A binder for this site on the GIY-YIG domain-containing protein from Flavobacterium columnare has to satisfy two kinds of chemistry at once. The helical part of the site presents tryptophan, leucine, cysteine and glycine, a largely nonpolar surface, while the surrounding loops carry aspartates, histidines and backbone groups that need polar partners if they are to give up their water. The starting design is a helical minibinder of 67 residues. All structures and outcomes described here are computed predictions, and none has been tested experimentally.

Target sequence: MKEKIKEISSQFEIAIKKFEEENISSRIKSFEMDCNKLNFDFDNIDICEDPYFKEMFDELKLVTDYPTVYWFEFDTNKHSSEYLFNIFKNYKENITKRNPPAIYKYFRNTNILYIGKSKSCLWGRLLLHLGFHRDKHSQGLILNEWAHNIDLKLKFSYCVFNREMVDLIALYELKLAQNNKPLIGKHQ

Starting design: SRERRREFRRFLRELGIGGEEAKELMRRFFRGEVSLSEVREILKSLTSREFYEFYMLGEDYFEDEER

Folding the sequences together gives this model.
């Protein structure tokens, strides 16, 4: 047991050192997202081929096999944290066919809407958040059902990790959430 | 879950002849023998939504329950 714990520590140290060899900015990409463009019936449209979203999804498909941590930001000058929190809270209280993330009792003053992670297939994880999926049990923001028609613009950002870091991204997500207090989601 | 496992089996049956091949591809993915990008390319007849549903259901199906 002791030797196994040491081996695991060494593997993480090597993986983190390799990750640090590249500038973190080179691993982060961002896309602007106008939620008014999400006014689709999810059963009739492949959003990955939609003219507005296709470029973003084509880029995300390039990192299909990599672990990622991602986040959504909004402009607090256009929509207050309290305003968006209350819209989402009302949506969550009235929905029965979807599984939106948990929220605290009171809003947090932040420009970060949500922080998440994906071991693989970030583009597929994004489908859940946009609301374009059939599985009612999978957790997602479901933006197409509550964020359209309120003039919400989001900045979607993601950080690409090396494959050997797949077990570490949950810790990155947790610490980012602890530090940034996203409006939606309960992270332990 | 039991419901998710039924959904995976139903999904595979709807693929018809290709269902057993798709199941084996997902198994090979879990064994590290193929990448998810490779599975996507082989199953390119599936829409993006269908493929991600397949991936989520397959991940749940092949989860090691003995850990």
């Amino acid at each position: 047991m002791k030797e196994k714990i040491k081996e695991i520590s060494s593997q993480f140290e090597i993986a983190i050192k390799k990750f640090e060899e590249e500038n973190i900015s080179s691993r982060i990409k961002s896309f602007e997202m106008d939620c008014n463009k999400l006014n689709f019936d999810f059963d009739n449209i492949d959003i990955c081929e939609d003219p507005y979203f296709k470029e973003m999804f084509d880029e995300l498909k390039l990192v299909t096999d990599y672990p990622t941590v991602y986040w959504f930001e909004f402009d607090t000058n256009k929509h207050s944290s309290e305003y968006l929190f209350n819209i989402f809270k009302n949506y969550k209280e009235n929905i029965t066919k979807r599984n939106p993330p948990a929220i605290y009792k009171y809003f947090r003053n932040t420009n970060i809407l949500y922080i998440g992670k994906s071991k693989s297939c970030l583009w597929g994880r994004l489908l859940l958040h946009l609301g374009f999926h059939r599985d009612k049990h999978s957790q997602g923001l479901i933006l197409n059902e509550w964020a359209h028609n309120i003039d919400l613009k989001l900045k979607f950002s993601y950080c690409v990790f090396n494959r050997e870091m797949v077990d570490l991204i949950a810790l990155y997500e947790l610490k980012l959430a602890q530090n940034n207090k996203p409006l939606i989601g309960k992270h332990q | 879950s039991r419901e998710r496992r039924r959904e995976f089996r139903r999904f595979l049956r709807e693929l018809g002849i290709g269902g057993e091949e798709a199941k084996e591809l997902m198994r090979r993915f879990f064994r590290g023998e193929v990448s998810l990008s490779e599975v996507r390319e082989i199953l390119k007849s599936l829409t993006s939504r269908e493929f991600y549903e397949f991936y989520m259901l397959g991940e749940d199906y092949f989860e090691d329950e003995e850990r």

The binder's fourth helix lies across the target's Trp123, Cys121 and Gly124, its third helix meets the target's Thr64 and Asp65, and its first reaches the target's Asp135 and His137. Each mutant is made from, and compared with, the working design, meaning the best design so far. All replacements are in the binder.

The mutant T47I comes out far behind in the prediction. The binder's Thr47 sits in the loop before the fourth helix and has no steady contact with the target, yet with isoleucine there the complex cannot be modelled with confidence. The contacts do not explain this. A threonine in such a place often caps the following helix through its hydroxyl, so the cost may lie within the binder's own fold.

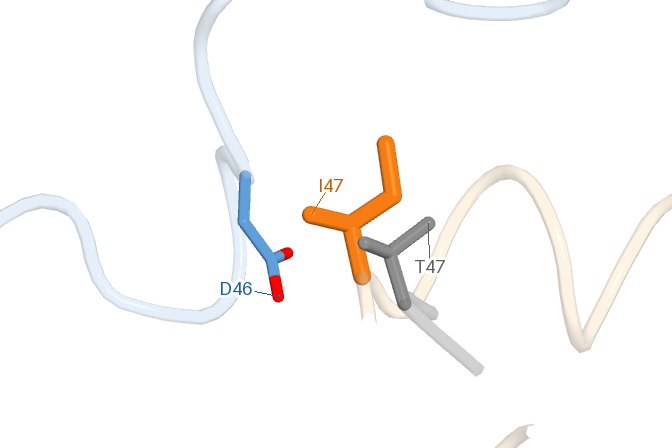
T47I beside the target's Asp46, with the old side chain in gray, the new one in orange and target residues in blue. Dashes in these pictures mark polar contacts in a single prediction; the text counts only contacts that most of the models share.

Combining E7R with R49L leaves predicted affinity about the same. In the first helix, Arg7 turns a like-charge approach to the target's Asp135 into a salt bridge. In the fourth, Leu49 gives up the arginine's salt bridge to the target's Asp43 and its hydrogen bond to the backbone of Phe42, but escapes the nearby charge of Arg134 and packs against Phe42, Leu127 and Phe132. The binder's Tyr52 also loses contact with the target's Arg125. Gains and losses may cancel, or each may be minor, and neither replacement is kept.

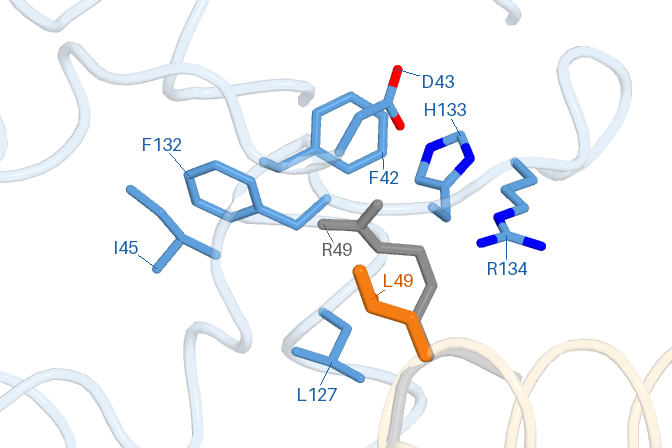
R49L among the target's Phe42, Asp43, Leu127, Phe132 and Arg134.

T47R together with S48W underperforms by a wide margin in silico. The binder's Ser48, at the start of the fourth helix, lies against the target's Cys48 and Trp123 and hydrogen-bonds to Lys61, whereas the mutant finds no reliable placement. Tryptophan may be too bulky here, but the hydroxyl of the binder's Thr47 is again removed, so the cause cannot be assigned.

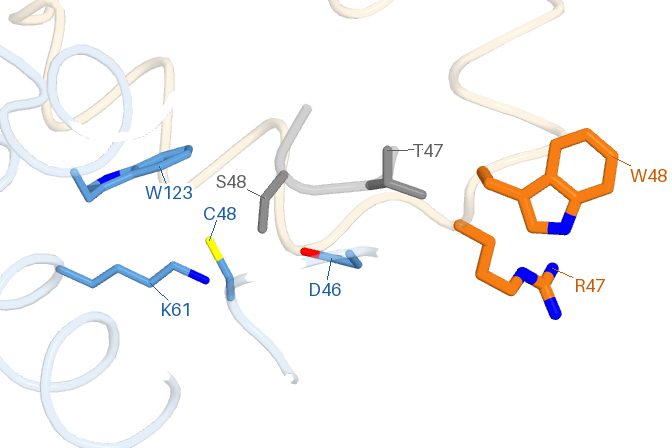
S48W and T47R, laid onto the earlier design's pose, near the target's Asp46, Cys48, Lys61 and Trp123.

With S48N, predicted affinity is higher. Asparagine preserves the serine's contacts with the target's Cys48, Trp123 and Lys61 and adds a hydrogen bond to Asp46. Its amide can both donate and accept, which plausibly suits a position between a carboxylate and a lysine. Next door, the binder's Arg49 gains a hydrogen bond to the backbone of the target's Phe132 and stops packing on His133. This mutant becomes the working design.

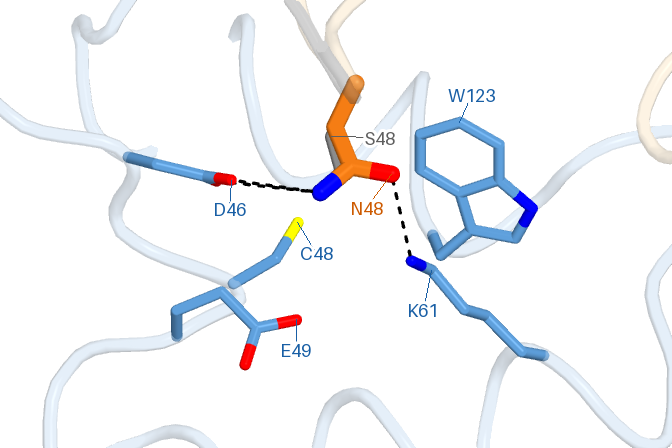
S48N with the target's Asp46, Cys48, Lys61 and Trp123.

S35D comes out level in the prediction. The binder's Ser35, in the loop before the third helix, only grazes the target's Asp65. Aspartate forms a salt bridge with the target's Arg163 but also presses against the like charge of Asp65, which may offset the benefit. New packing of the binder's Ser37 on the target's Thr64, and of its Arg40 on the target's Trp123, does not tip the balance, and Ser35 stays.

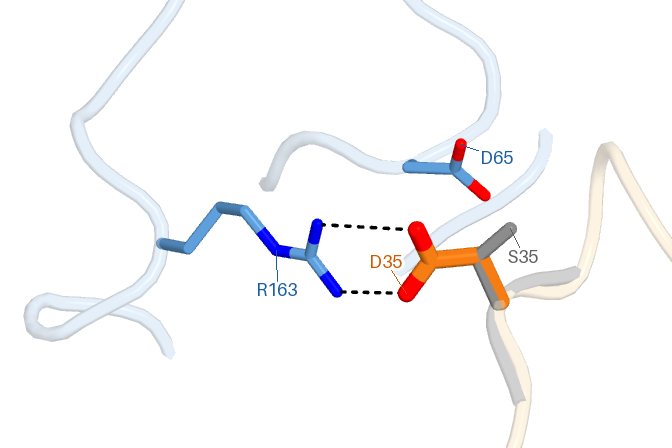
S35D with the target's Asp65 and Arg163.

Predicted affinity is much lower for the double mutant R40K and Y52F. The binder's Arg40, in the third helix, merely brushes the target's Trp123, while its Tyr52, in the fourth, rests on the target's Cys121, Gly124, Arg125 and Leu128. Both replacements are conservative, yet no convincing complex emerges. The missing hydroxyl or the missing guanidinium could be responsible, and this mutant cannot distinguish them.

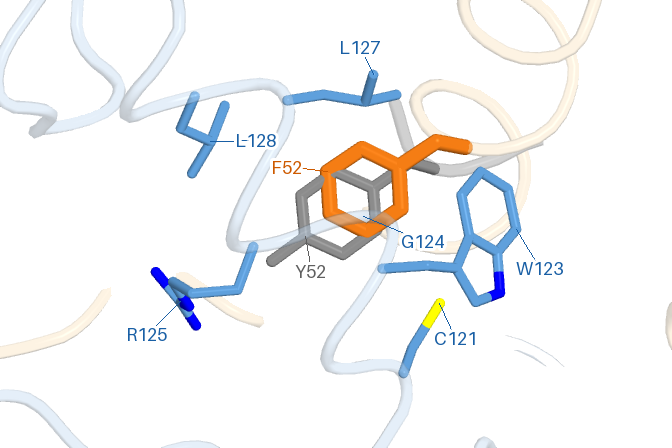
Y52F with the target's Cys121, Gly124, Arg125 and Leu128.

R49E performs about as well as the working design in silico. The binder's Arg49 has a salt bridge to the target's Asp43 and hydrogen bonds to the backbone of Phe42, Asp43, Ile45 and Phe132, although it lies near the like charge of Arg134. Glutamate loses all of this and approaches the target's Asp46, while the binder's Arg40 settles on the target's Trp123. The arginine is retained, but since leucine was also tolerated, its elaborate network appears to contribute little net benefit.

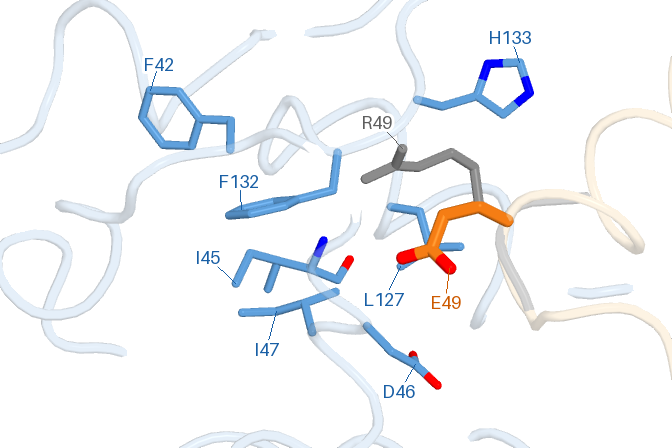
R49E near the target's Phe42, Ile45, Asp46 and Phe132.

L36M falls behind in the prediction. The binder's Leu36, in the third helix, packs against the target's Thr64 and Cys121 and makes a backbone hydrogen bond to Asp65. Methionine keeps the hydrogen bond and the Thr64 contact but loses Cys121, and the distant salt bridge from the binder's Arg4 to the target's Asp135 also disappears. Branched leucine probably fills this space better than a slender, flexible chain does.

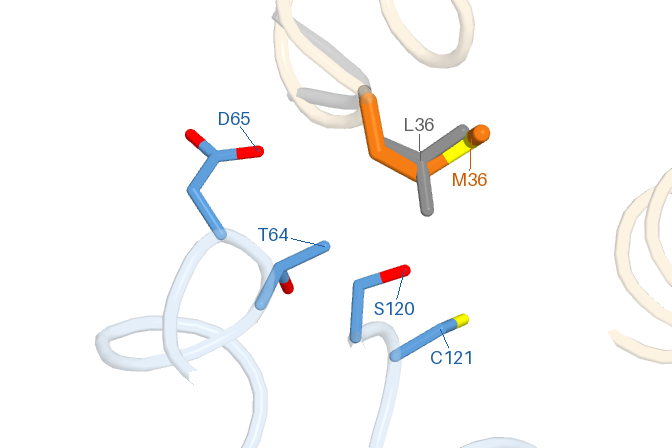
L36M with the target's Thr64, Asp65, Ser120 and Cys121.

The mutant Y52E underperforms severely in silico. The ring that covers the target's helix around Gly124 is gone, and the binder no longer has a dependable position. Glycine leaves a flat patch on a helix that an aromatic ring can cover closely, whereas a carboxylate offers less surface and is costly to bury. This single replacement shows that position 52 is sensitive, without settling whether the hydroxyl matters.

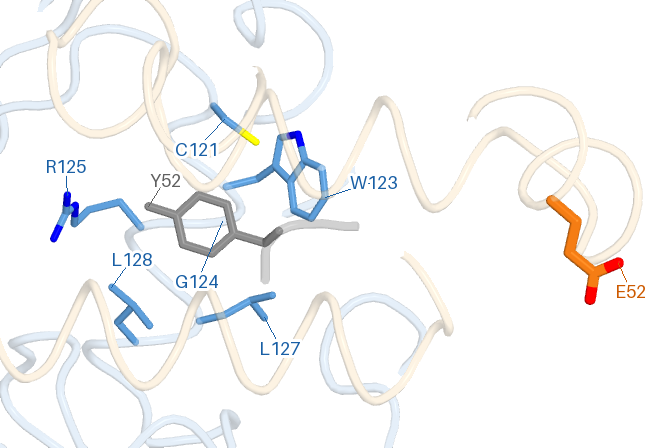
Y52E, laid onto the earlier design's pose, with the target's Cys121, Gly124, Arg125 and Leu128.

For F51T, predicted affinity drops sharply. The binder's Phe51, in the fourth helix, packs against the target's Trp123, and with threonine the modelled arrangement becomes uncertain. A small, partly polar side chain presumably cannot reproduce the broad contact between the rings.

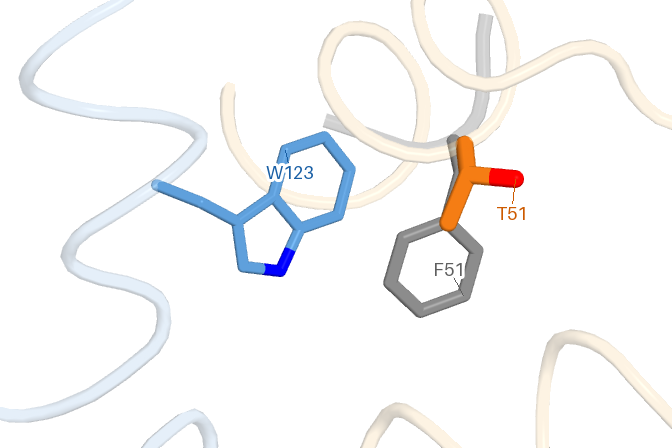
F51T beside the target's Trp123.

F29V paired with F51I also comes out far behind in the prediction. The binder's Phe29, in the second helix, has only a glancing contact with the target's Ser120, and the mutant yields no trustworthy complex. Isoleucine may be a poor substitute for a ring against the target's Trp123, although shrinking Phe29 could equally disturb the binder's core.

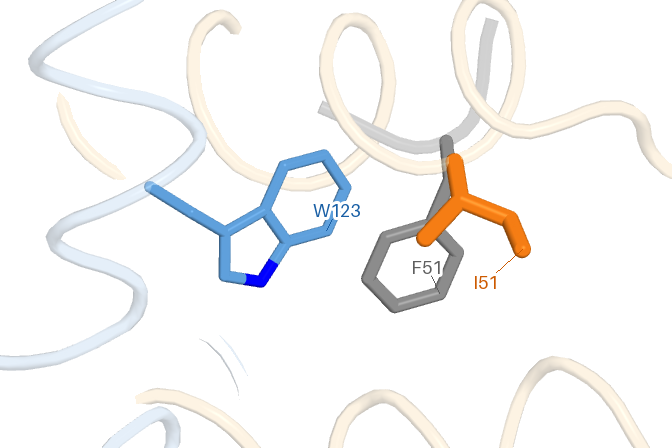
F51I beside the target's Trp123.

R4Q makes no appreciable difference to predicted affinity. The binder's Arg4, in the first helix, forms a salt bridge with the target's Asp135, while glutamine has no lasting contact. Ion pairs at an interface's edge compete with water and often add little, which also suggests that the lost Cys121 contact is the likelier cause of the L36M result. The working design keeps Arg4.

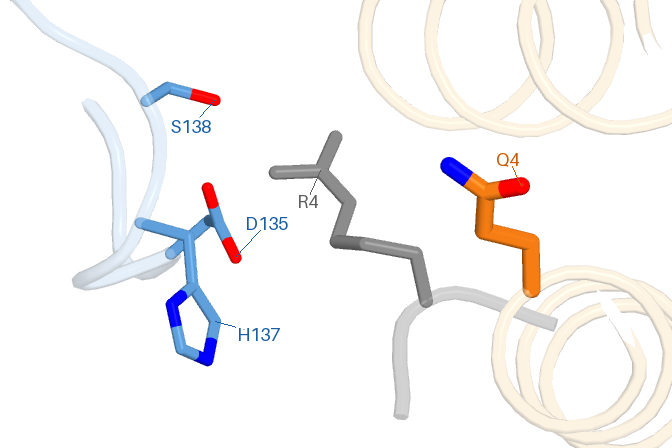
R4Q near the target's Asp135, His137 and Ser138.

The combination of R40K and F51L greatly underperforms in silico. Both original side chains touch the target's Trp123, the arginine only lightly, and without them the binder cannot be placed reliably. Every nonaromatic residue tried at position 51 has now fared badly, consistent with a need for a ring. However, R40K also appears in another poor mutant and has not been tested alone, so it may share the responsibility.

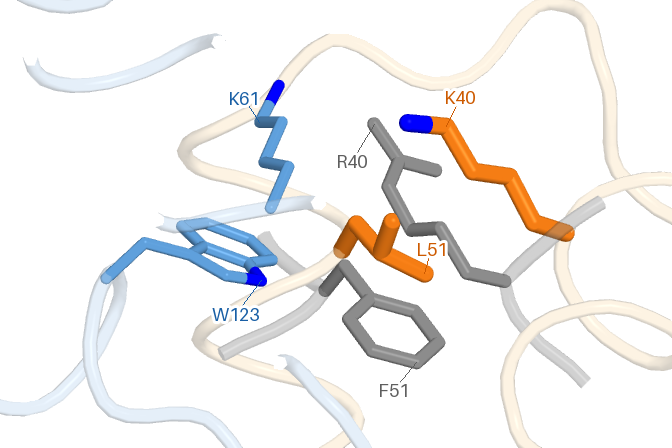
F51L and R40K with the target's Lys61 and Trp123.

E53S outperforms the working design in silico. The binder's Glu53, in the fourth helix, has no persistent partner on the target, whereas serine hydrogen-bonds to the target's His133. The binder's Tyr52 now packs on that histidine too, and its Arg49 shifts its packing from the target's Phe42 to Phe132. A short, neutral side chain seems to let this loop sit closer to the helix. The replacement is carried forward alongside S48N.

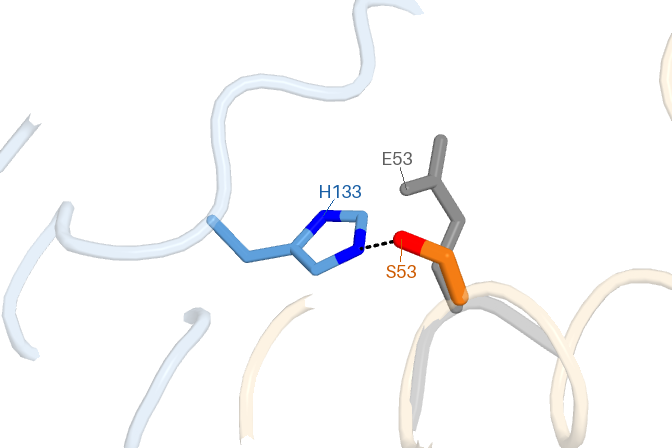
E53S beside the target's His133.

M56K with E59I comes out ahead in the prediction. Both positions lie late in the fourth helix. The binder's Met56 packs on the target's Ser138, which Lys56 scarcely reaches, and neither residue at position 59 makes a steady contact. The binder's Glu7 no longer approaches the like charge of the target's Asp135, but its Glu3 loses a hydrogen bond to the target's His137 and its Arg49 stops packing on the target's Phe132. These contacts do not clearly account for the gain. A more positive binder may suit the site's aspartates, but neither replacement can be credited alone, and both enter the working design.

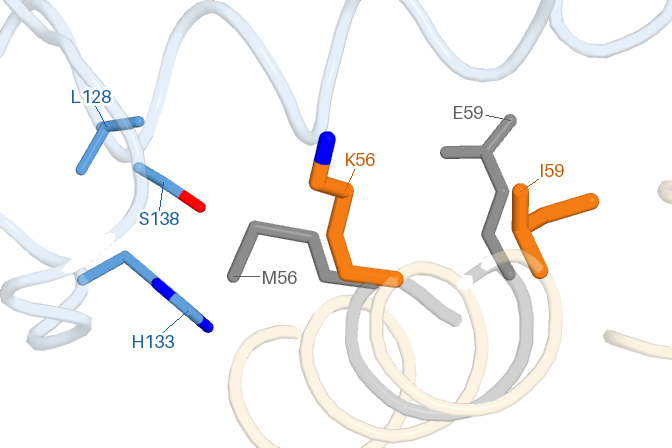
M56K and E59I with the target's Leu128, His133 and Ser138.

Predicted affinity is far lower with Y55H. The binder's Tyr55, one helical turn beyond Tyr52, lies against the target's Ser120 and Cys121, and histidine leaves the complex without a well-defined arrangement. Imidazole is aromatic but smaller and more polar, so ring size and hydrophobic surface probably matter here.

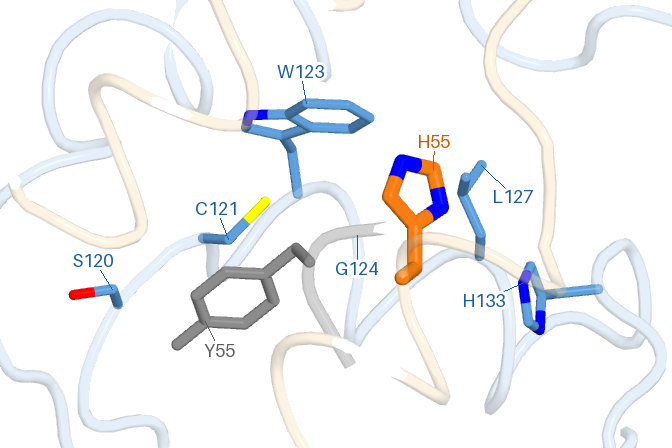
Y55H, laid onto the earlier design's pose, with the target's Ser120, Cys121, Trp123 and Gly124.

The best design overall carries S48N, E53S, M56K and E59I. It comes out far ahead of the starting design in the prediction, and its interface is modelled with confidence.

Final design: SRERRREFRRFLRELGIGGEEAKELMRRFFRGEVSLSEVREILKSLTNREFYSFYKLGIDYFEDEER

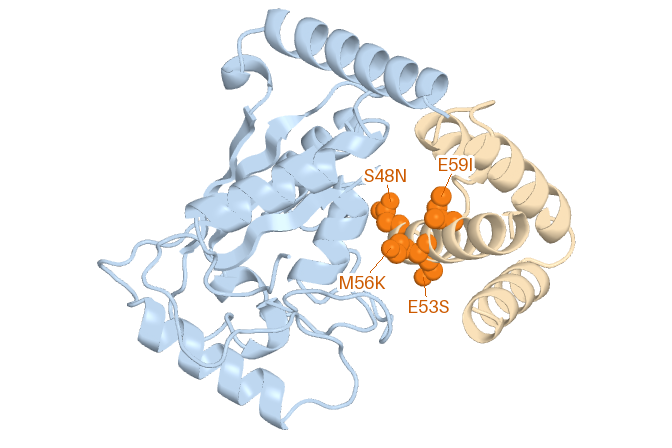
The whole final complex, with the target in pale blue, the binder in pale orange and the side chains that differ from the start as orange spheres.

The predictions favor a binder whose interface rests on large aromatic side chains in the fourth helix: Phe51 against the target's Trp123, Tyr52 over its Gly124 and Tyr55 at its Ser120 and Cys121. The binder's Leu36 supports them with branched packing on the target's Thr64 and Cys121. Around this core, compact neutral hydrogen bonders are preferred, with Asn48 bridging the target's Asp46 and Lys61, and Ser53 meeting its His133. Lys56 and Ile59 are favored as a pair, for uncertain reasons, while salt bridges from binder positions 4, 7, 35 and 49 show no clear benefit. The changes to avoid are smaller or more polar substitutes for the aromatic residues, methionine at position 36 and loss of the binder's Thr47. Its Phe29 and Arg40 are also prudently left in place, since they were replaced only in double mutants that fared badly.